The target was an HTH iclR-type domain-containing protein from Gammaproteobacteria.

Target sequence: MIEDDDTHRLQQALAALQAACPELDPSAVVVLLATREYRATGRDKGINTALLAQQLGFEHAMVYRAATELETRGYISSTPVGGASPALRLMPL

Starting nanobody, numbered sequentially along the chain: QVQLQESGGGLVQAGGSLRLSCAASGTIISRNNVGWYRQAPGKEREFVATIFPNGLPVYADSVKGRFTISRDNAKNTVYLQMNSLKPEDTAVYYCAVISSLGFILRVPYSYWGQGTQVTVSS

Here is the predicted structure of the unmutated complex.
Amino acid sequence: MIEDDDTHRLQQALAALQAACPELDPSAVVVLLATREYRATGRDKGINTALLAQQLGFEHAMVYRAATELETRGYISSTPVGGASPALRLMPL
Amino acid sequence: QVQLQESGGGLVQAGGSLRLSCAASGTIISRNNVGWYRQAPGKEREFVATIFPNGLPVYADSVKGRFTISRDNAKNTVYLQMNSLKPEDTAVYYCAVISSLGFILRVPYSYWGQGTQVTVSS
């Protein structure tokens, strides 16, 4: 099994975020939490939407729309990732 | 070893309902992201719905309002209630276990069932 020492903490964090942000679509709540957790690892760059979609098992379009909602509301910033397919790199604010 | 067994598929008229079940062994579904995916002939497998460990459901836009994912932790089983079925919902439906949220920082894994056929006639 993959390490799950943070499973309890992350389940609590997801529930808290749902409660704090009732206007966000559930997919956006999940994307926001993932963006924050990825940044908390100390990486200079945020996670891109294509990788996040793959890891969550979501359609990339869903993650892209969730990221757009989050940026519009001021929770994150995004920058385009180069290449043949549109993707965004996400940073929490 | 993780094993997933889907059931509940079949033939139904448009507008009808079906309930799919995914019985799991070798893993605890309440500790994982567990989801439903579907694949129609000639198309790529697509996301339908996922339920997260805390119970949060997430749906593809094409099924929102018509499908409901749920689970019974005591039976280690995830369900997909499919209402208002349309011919375009015709596909093989797969249950999958996706890593927990802590997975974002690690190598991904997933386990898939064998699939159950859903056919929606006009």

The structures and binding effects described here, however plausible, were computed rather than measured.

The first variant changed leucine 56 to tryptophan in CDR2 and glycine 102 to alanine in CDR3. Predicted binding was much weaker. Leu56 had rested against the target's Leu14, Gln18 and Pro26, while Gly102 had grazed target Leu10. Tryptophan may have been too bulky, but the variant could not be placed reliably, leaving the cause uncertain. The starting nanobody remained the working design.

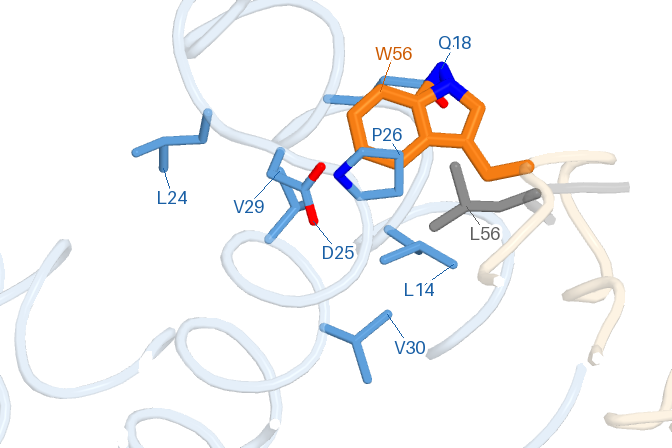
Leucine 56 to tryptophan near target Leu14, Gln18 and Pro26, with the old side chain gray, the new one orange and target residues blue. Only one of the repeated predictions is pictured each time, with dashes for its possible hydrogen bonds; a bond that most other predictions lack is treated as absent in the text.

Two CDR3 edits, serine 100 to glycine and valine 107 to alanine, were predicted to boost binding. Position 100 went from brushing target Thr7 to brushing Gln55 and Leu56, while position 107 stayed without lasting contact. Nearby, binder Leu101 traded target Leu14 for Ala34, and binder Phe103 gained target Tyr38 and Ile47. The smaller residues may have let the loop settle differently. Both edits entered the working design.

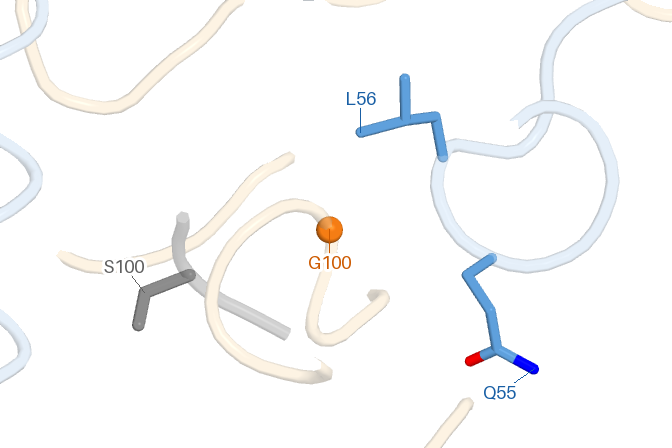
Serine 100 to glycine beside target Gln55 and Leu56, with the old binder overlaid on the new pose.

With phenylalanine 52 to tryptophan and leucine 56 to isoleucine, both in CDR2, predicted affinity was far lower. Trp52 kept the target's Leu14, Val30 and Phe58 and added its Leu56, which binder Leu101 lost. Ile56 retained target Pro26 but exchanged Gln18 for Leu14. The larger ring may have competed with CDR3 for space.

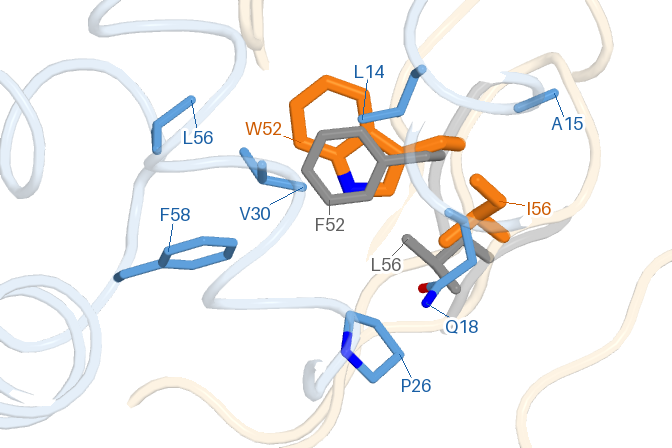
Phenylalanine 52 to tryptophan and leucine 56 to isoleucine among target Leu14, Pro26, Val30 and Phe58.

The modelled interface deteriorated on changing glycine 100 to lysine and leucine 105 to proline in CDR3. Lys100, like the glycine, made only glancing contact. Leu105 had packed against target Asp6 and Leu10, whereas proline merely skimmed target Arg43. The packing recently gained by binder Leu101 and Phe103 disappeared, suggesting that a less flexible backbone disfavored that loop arrangement.

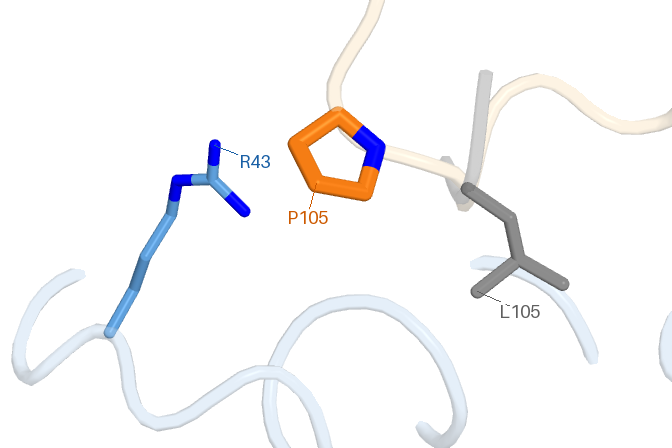
Leucine 105 to proline near target Arg43, with the old binder overlaid on the new pose.

A variant carrying isoleucine 104 to methionine and tyrosine 111 to glycine in CDR3 was predicted to bind more weakly. Ile104 had met target Ala34, Glu37 and Tyr38, with a backbone hydrogen bond to Arg43. Methionine lay against target Tyr38 and Thr41 instead, and position 111 lost target Met1. Either edit could have unsettled the loop.

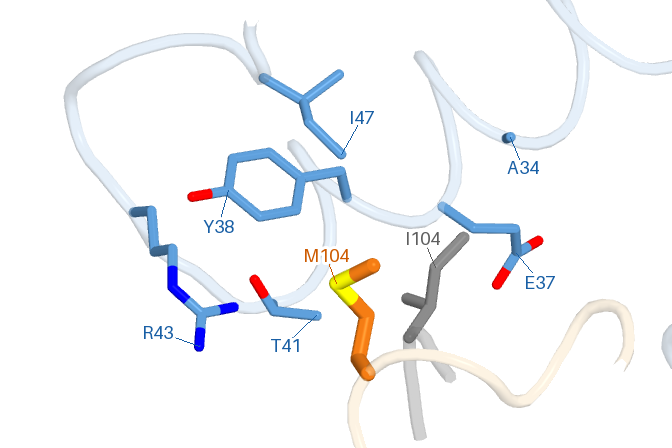
Isoleucine 104 to methionine among target Ala34, Glu37, Tyr38, Thr41 and Arg43.

Arginine 31 to leucine in CDR1, paired with proline 108 to tyrosine in CDR3, was predicted to diminish binding sharply. Arg31 had lain against target Glu3, and Pro108 against target Gln55. Removing a positive charge near the target's acidic N-terminus, or a proline that shaped the loop, might have been costly, but there was no dependable structure to check.

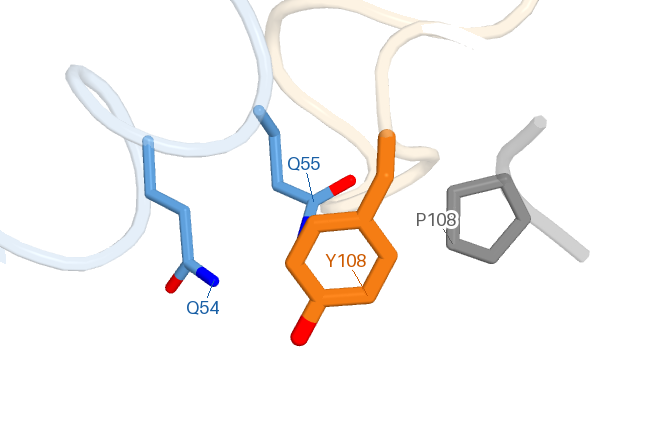
Proline 108 to tyrosine near target Gln54 and Gln55, with the variant overlaid on the earlier pose.

Predicted binding was weaker after the CDR3 edits glycine 102 to phenylalanine and phenylalanine 103 to leucine. The new ring at 102 reached target Ile2, Thr7 and Leu10. However, Phe103 had spanned target Tyr38, Ile47, Leu52 and Gln55, and leucine kept only Gln55. It was perhaps too small to cover this largely hydrophobic patch.

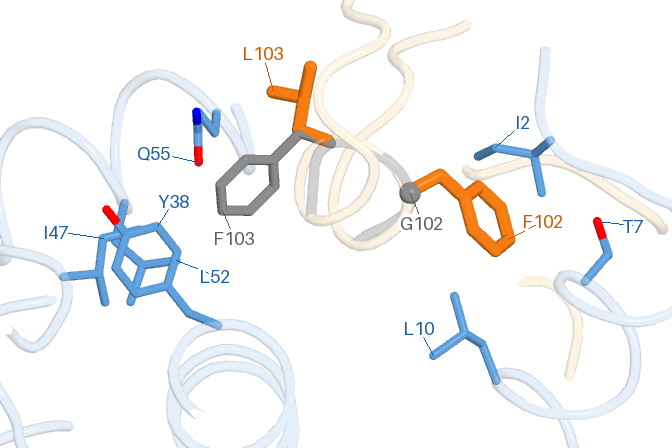
Glycine 102 to phenylalanine and phenylalanine 103 to leucine, with target Thr7, Leu10, Ile47, Leu52 and Gln55.

Changing asparagine 54 to threonine in CDR2 and tyrosine 109 to leucine in CDR3 gave lower predicted affinity. Thr54 preserved the hydrogen bond to target Gln18 and packing on Leu14, adding Gln11 and Ala15. Position 109 still only grazed target Met1. These local contacts did not explain the decline, although CDR3 lost interactions with target Tyr38, Arg43 and Leu56.

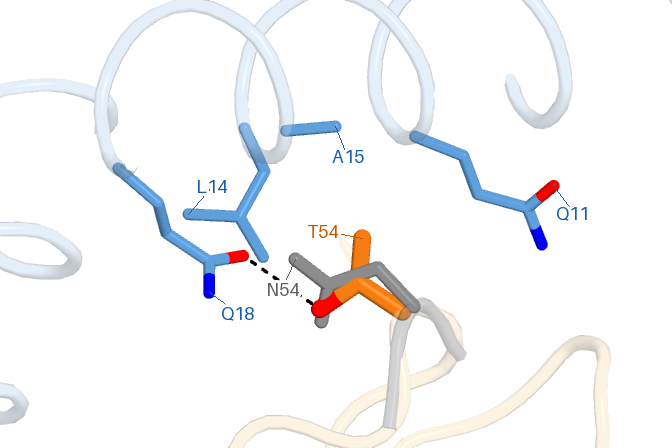
Asparagine 54 to threonine beside target Gln11, Leu14, Ala15 and Gln18.

Isoleucine 104 to threonine and leucine 105 to glutamine left predicted binding about the same. Both CDR3 positions gave up their packing: Thr104 just brushed target Asp6, and Gln105 had no steady partner. Binder Leu101 gained target Leu33. Hydrophobic side chains at 104 and 105 thus seemed dispensable, but the edits were not carried forward.

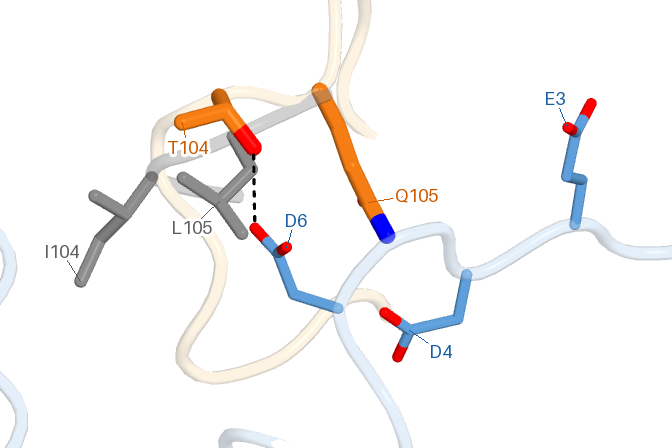
Isoleucine 104 to threonine and leucine 105 to glutamine near target Glu3, Asp4 and Asp6, with the old binder overlaid on the new pose.

The next variant combined phenylalanine 103 to tyrosine with tyrosine 111 to glutamine in CDR3, and the modelled interface deteriorated. Tyr103 left the patch around target Ile47 and Leu52 for a faint contact with Thr7, while Gln111 lost target Met1. The added hydroxyl may have been hard to accommodate among nonpolar side chains.

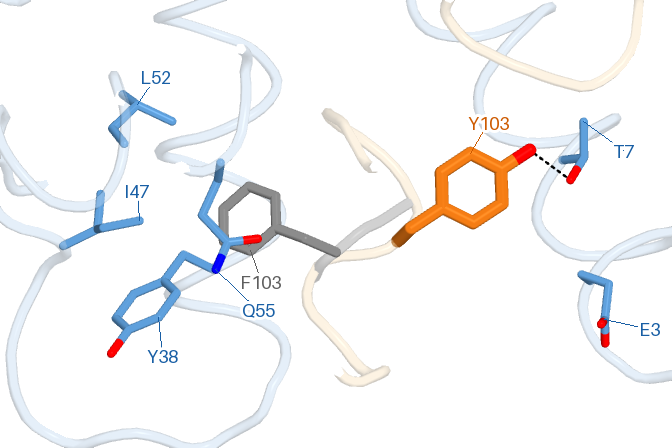
Phenylalanine 103 to tyrosine with target Thr7, Tyr38, Ile47, Leu52 and Gln55.

Predicted affinity was essentially unchanged by glycine 102 to phenylalanine with tyrosine 111 to leucine, again in CDR3. Phe102 packed against target Thr7 and Leu10, where glycine had hardly reached, and Leu111 lost target Met1. Neither edit was kept. This tolerance hinted that Leu103 had been the liability in the earlier Phe102 variant.

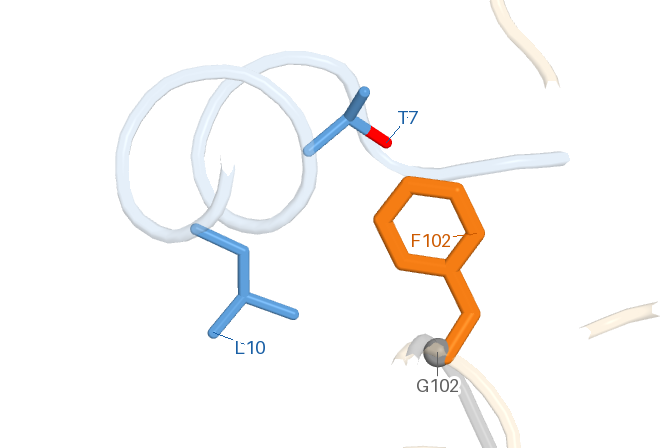
Glycine 102 to phenylalanine beside target Thr7 and Leu10.

With threonine 50 to tryptophan in CDR2 and phenylalanine 103 to leucine in CDR3, the nanobody was predicted to bind far more weakly. Thr50 had scarcely met target Phe58. Tryptophan packed against the target's Phe58 and Leu56, apparently displacing binder Phe52 and Leu101 from them, and binder Tyr37 shifted its hydrogen bond from the backbone of target Gly57 to that of Leu56. Leu103 again held only target Gln55.

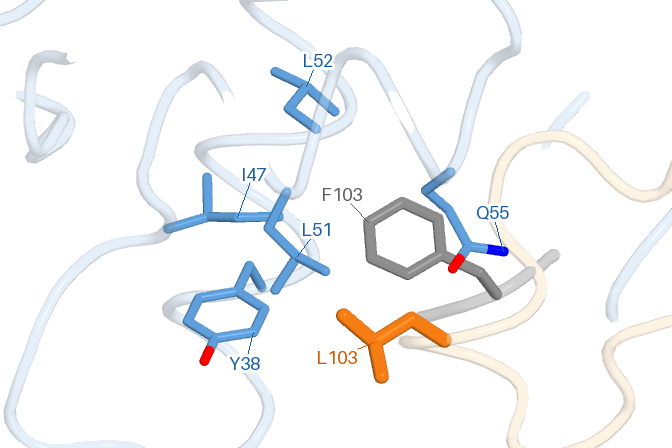
Phenylalanine 103 to leucine among target Tyr38, Ile47, Leu52 and Gln55.

Predicted binding was stronger with phenylalanine 52 to tyrosine and proline 57 to threonine in CDR2. Tyr52 kept target Leu14 and Val30 but lost Phe58, and Thr57 grazed target Pro26 as proline had. Binder Asn54 gained target Ala15, while CDR3 lost target Tyr38. Binder Val58 regained target Ser27, and binder Lys64 its salt bridge to target Asp25, but both contacts had also returned in many discarded variants. The contacts therefore offered no clear explanation. Both edits joined the working design.

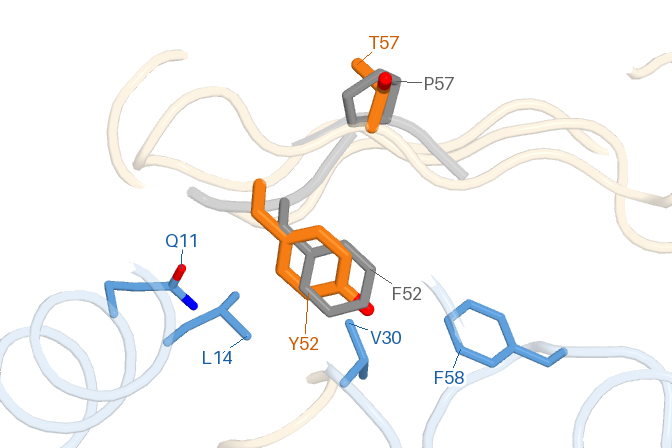
Phenylalanine 52 to tyrosine and proline 57 to threonine, with target Gln11, Leu14, Val30 and Phe58.

Arginine 31 to serine in CDR1 and isoleucine 104 to glycine in CDR3 were predicted to diminish binding relative to this new working design. Serine gave up Arg31's salt bridge to target Glu3. Gly104 replaced packing on target Ala34 and Glu37 with a backbone hydrogen bond to Gln55, and binder Leu101 lost target Ala34 and Leu56. Lost charge pairing and a looser loop were both plausible causes.

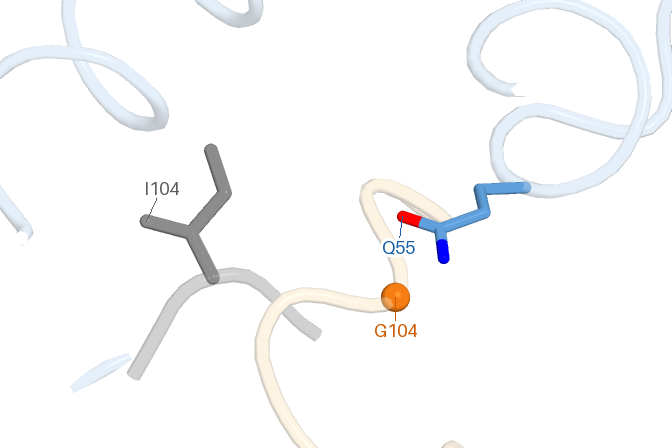
Isoleucine 104 to glycine near target Gln55, with the old binder overlaid on the new pose.

When arginine 31 to serine was instead paired with phenylalanine 103 to proline, predicted affinity was lower. Ser31 only skimmed target Glu3 and Thr7, with no salt bridge. Pro103 retained target Gln55 but lost Ile47 and Leu52, probably because its compact ring lacked the reach. The two effects could not be separated.

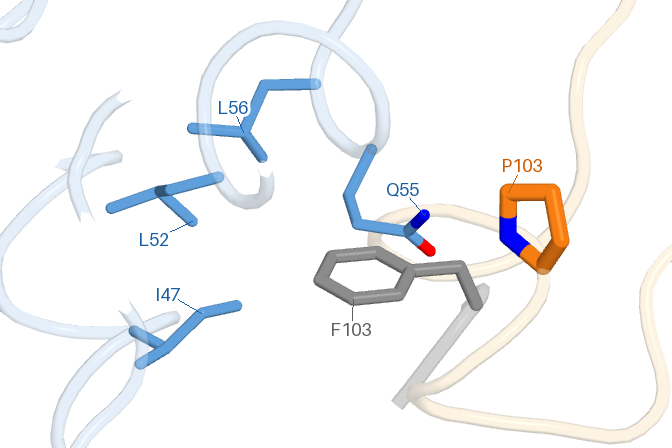
Phenylalanine 103 to proline among target Ile47, Leu52, Gln55 and Leu56.

The modelled interface deteriorated greatly with valine 58 to leucine in CDR2 and leucine 105 to tyrosine in CDR3. Leu58 kept target Pro26, Ser27 and Phe58 and added Met62. Tyr105 kept target Asp6, added Leu10, Glu37 and Thr41, and formed hydrogen bonds with Arg9 and Glu37. These gains did not account for the result, though the larger side chains may have strained the fit.

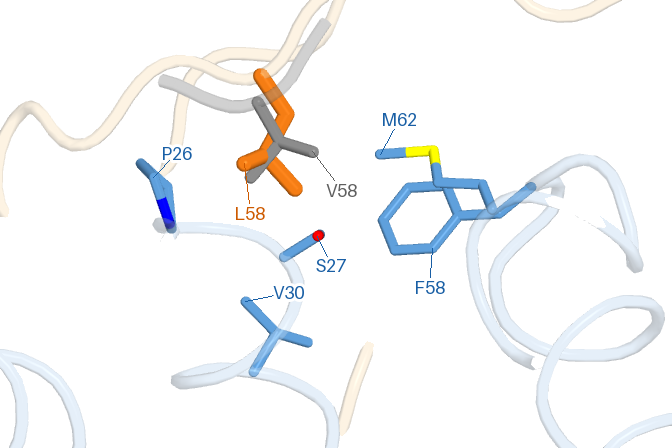
Valine 58 to leucine among target Pro26, Ser27, Phe58 and Met62.

The best design overall carried phenylalanine 52 to tyrosine, proline 57 to threonine, serine 100 to glycine and valine 107 to alanine. It was predicted to bind much more tightly than the starting nanobody, and its interface was modelled with confidence.

Final sequence: QVQLQESGGGLVQAGGSLRLSCAASGTIISRNNVGWYRQAPGKEREFVATIYPNGLTVYADSVKGRFTISRDNAKNTVYLQMNSLKPEDTAVYYCAVISGLGFILRAPYSYWGQGTQVTVSS

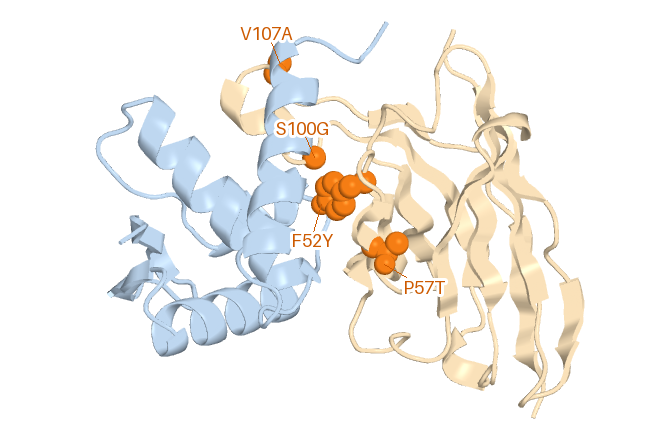
The whole final complex, with the target pale blue, the binder pale orange and side chains that differ from the start as orange spheres.

Taken together, the predictions favored closely sized side chains on two largely hydrophobic target patches. Binder Tyr52, Leu56 and Val58 covered the target's Leu14, Pro26, Val30 and Phe58, while binder Leu101 and Phe103 covered its Ala34, Ile47, Leu52 and Leu56. Around these, binder Asn54 hydrogen-bonded to target Gln18, and the positive Arg31 and Arg106 paired with target Glu3 and Asp4. The framework contributed the aromatic Tyr37 and Phe47 near target Gly57, and salt bridges from Asp61 and Lys64 to target Arg65 and Asp25, although it was never edited.

Because edits came in pairs, preferences at individual binder positions remained inferences. The predictions favored phenylalanine at 103, arginine at 31, tyrosine at 52 together with threonine at 57, and small residues at 100 and 107. They tolerated phenylalanine at 102 and a polar pair at 104 and 105. They argued against proline at 103 or 105, and against tryptophan at 50, 52 or 56 or leucine at 58, even where the extra bulk added contacts.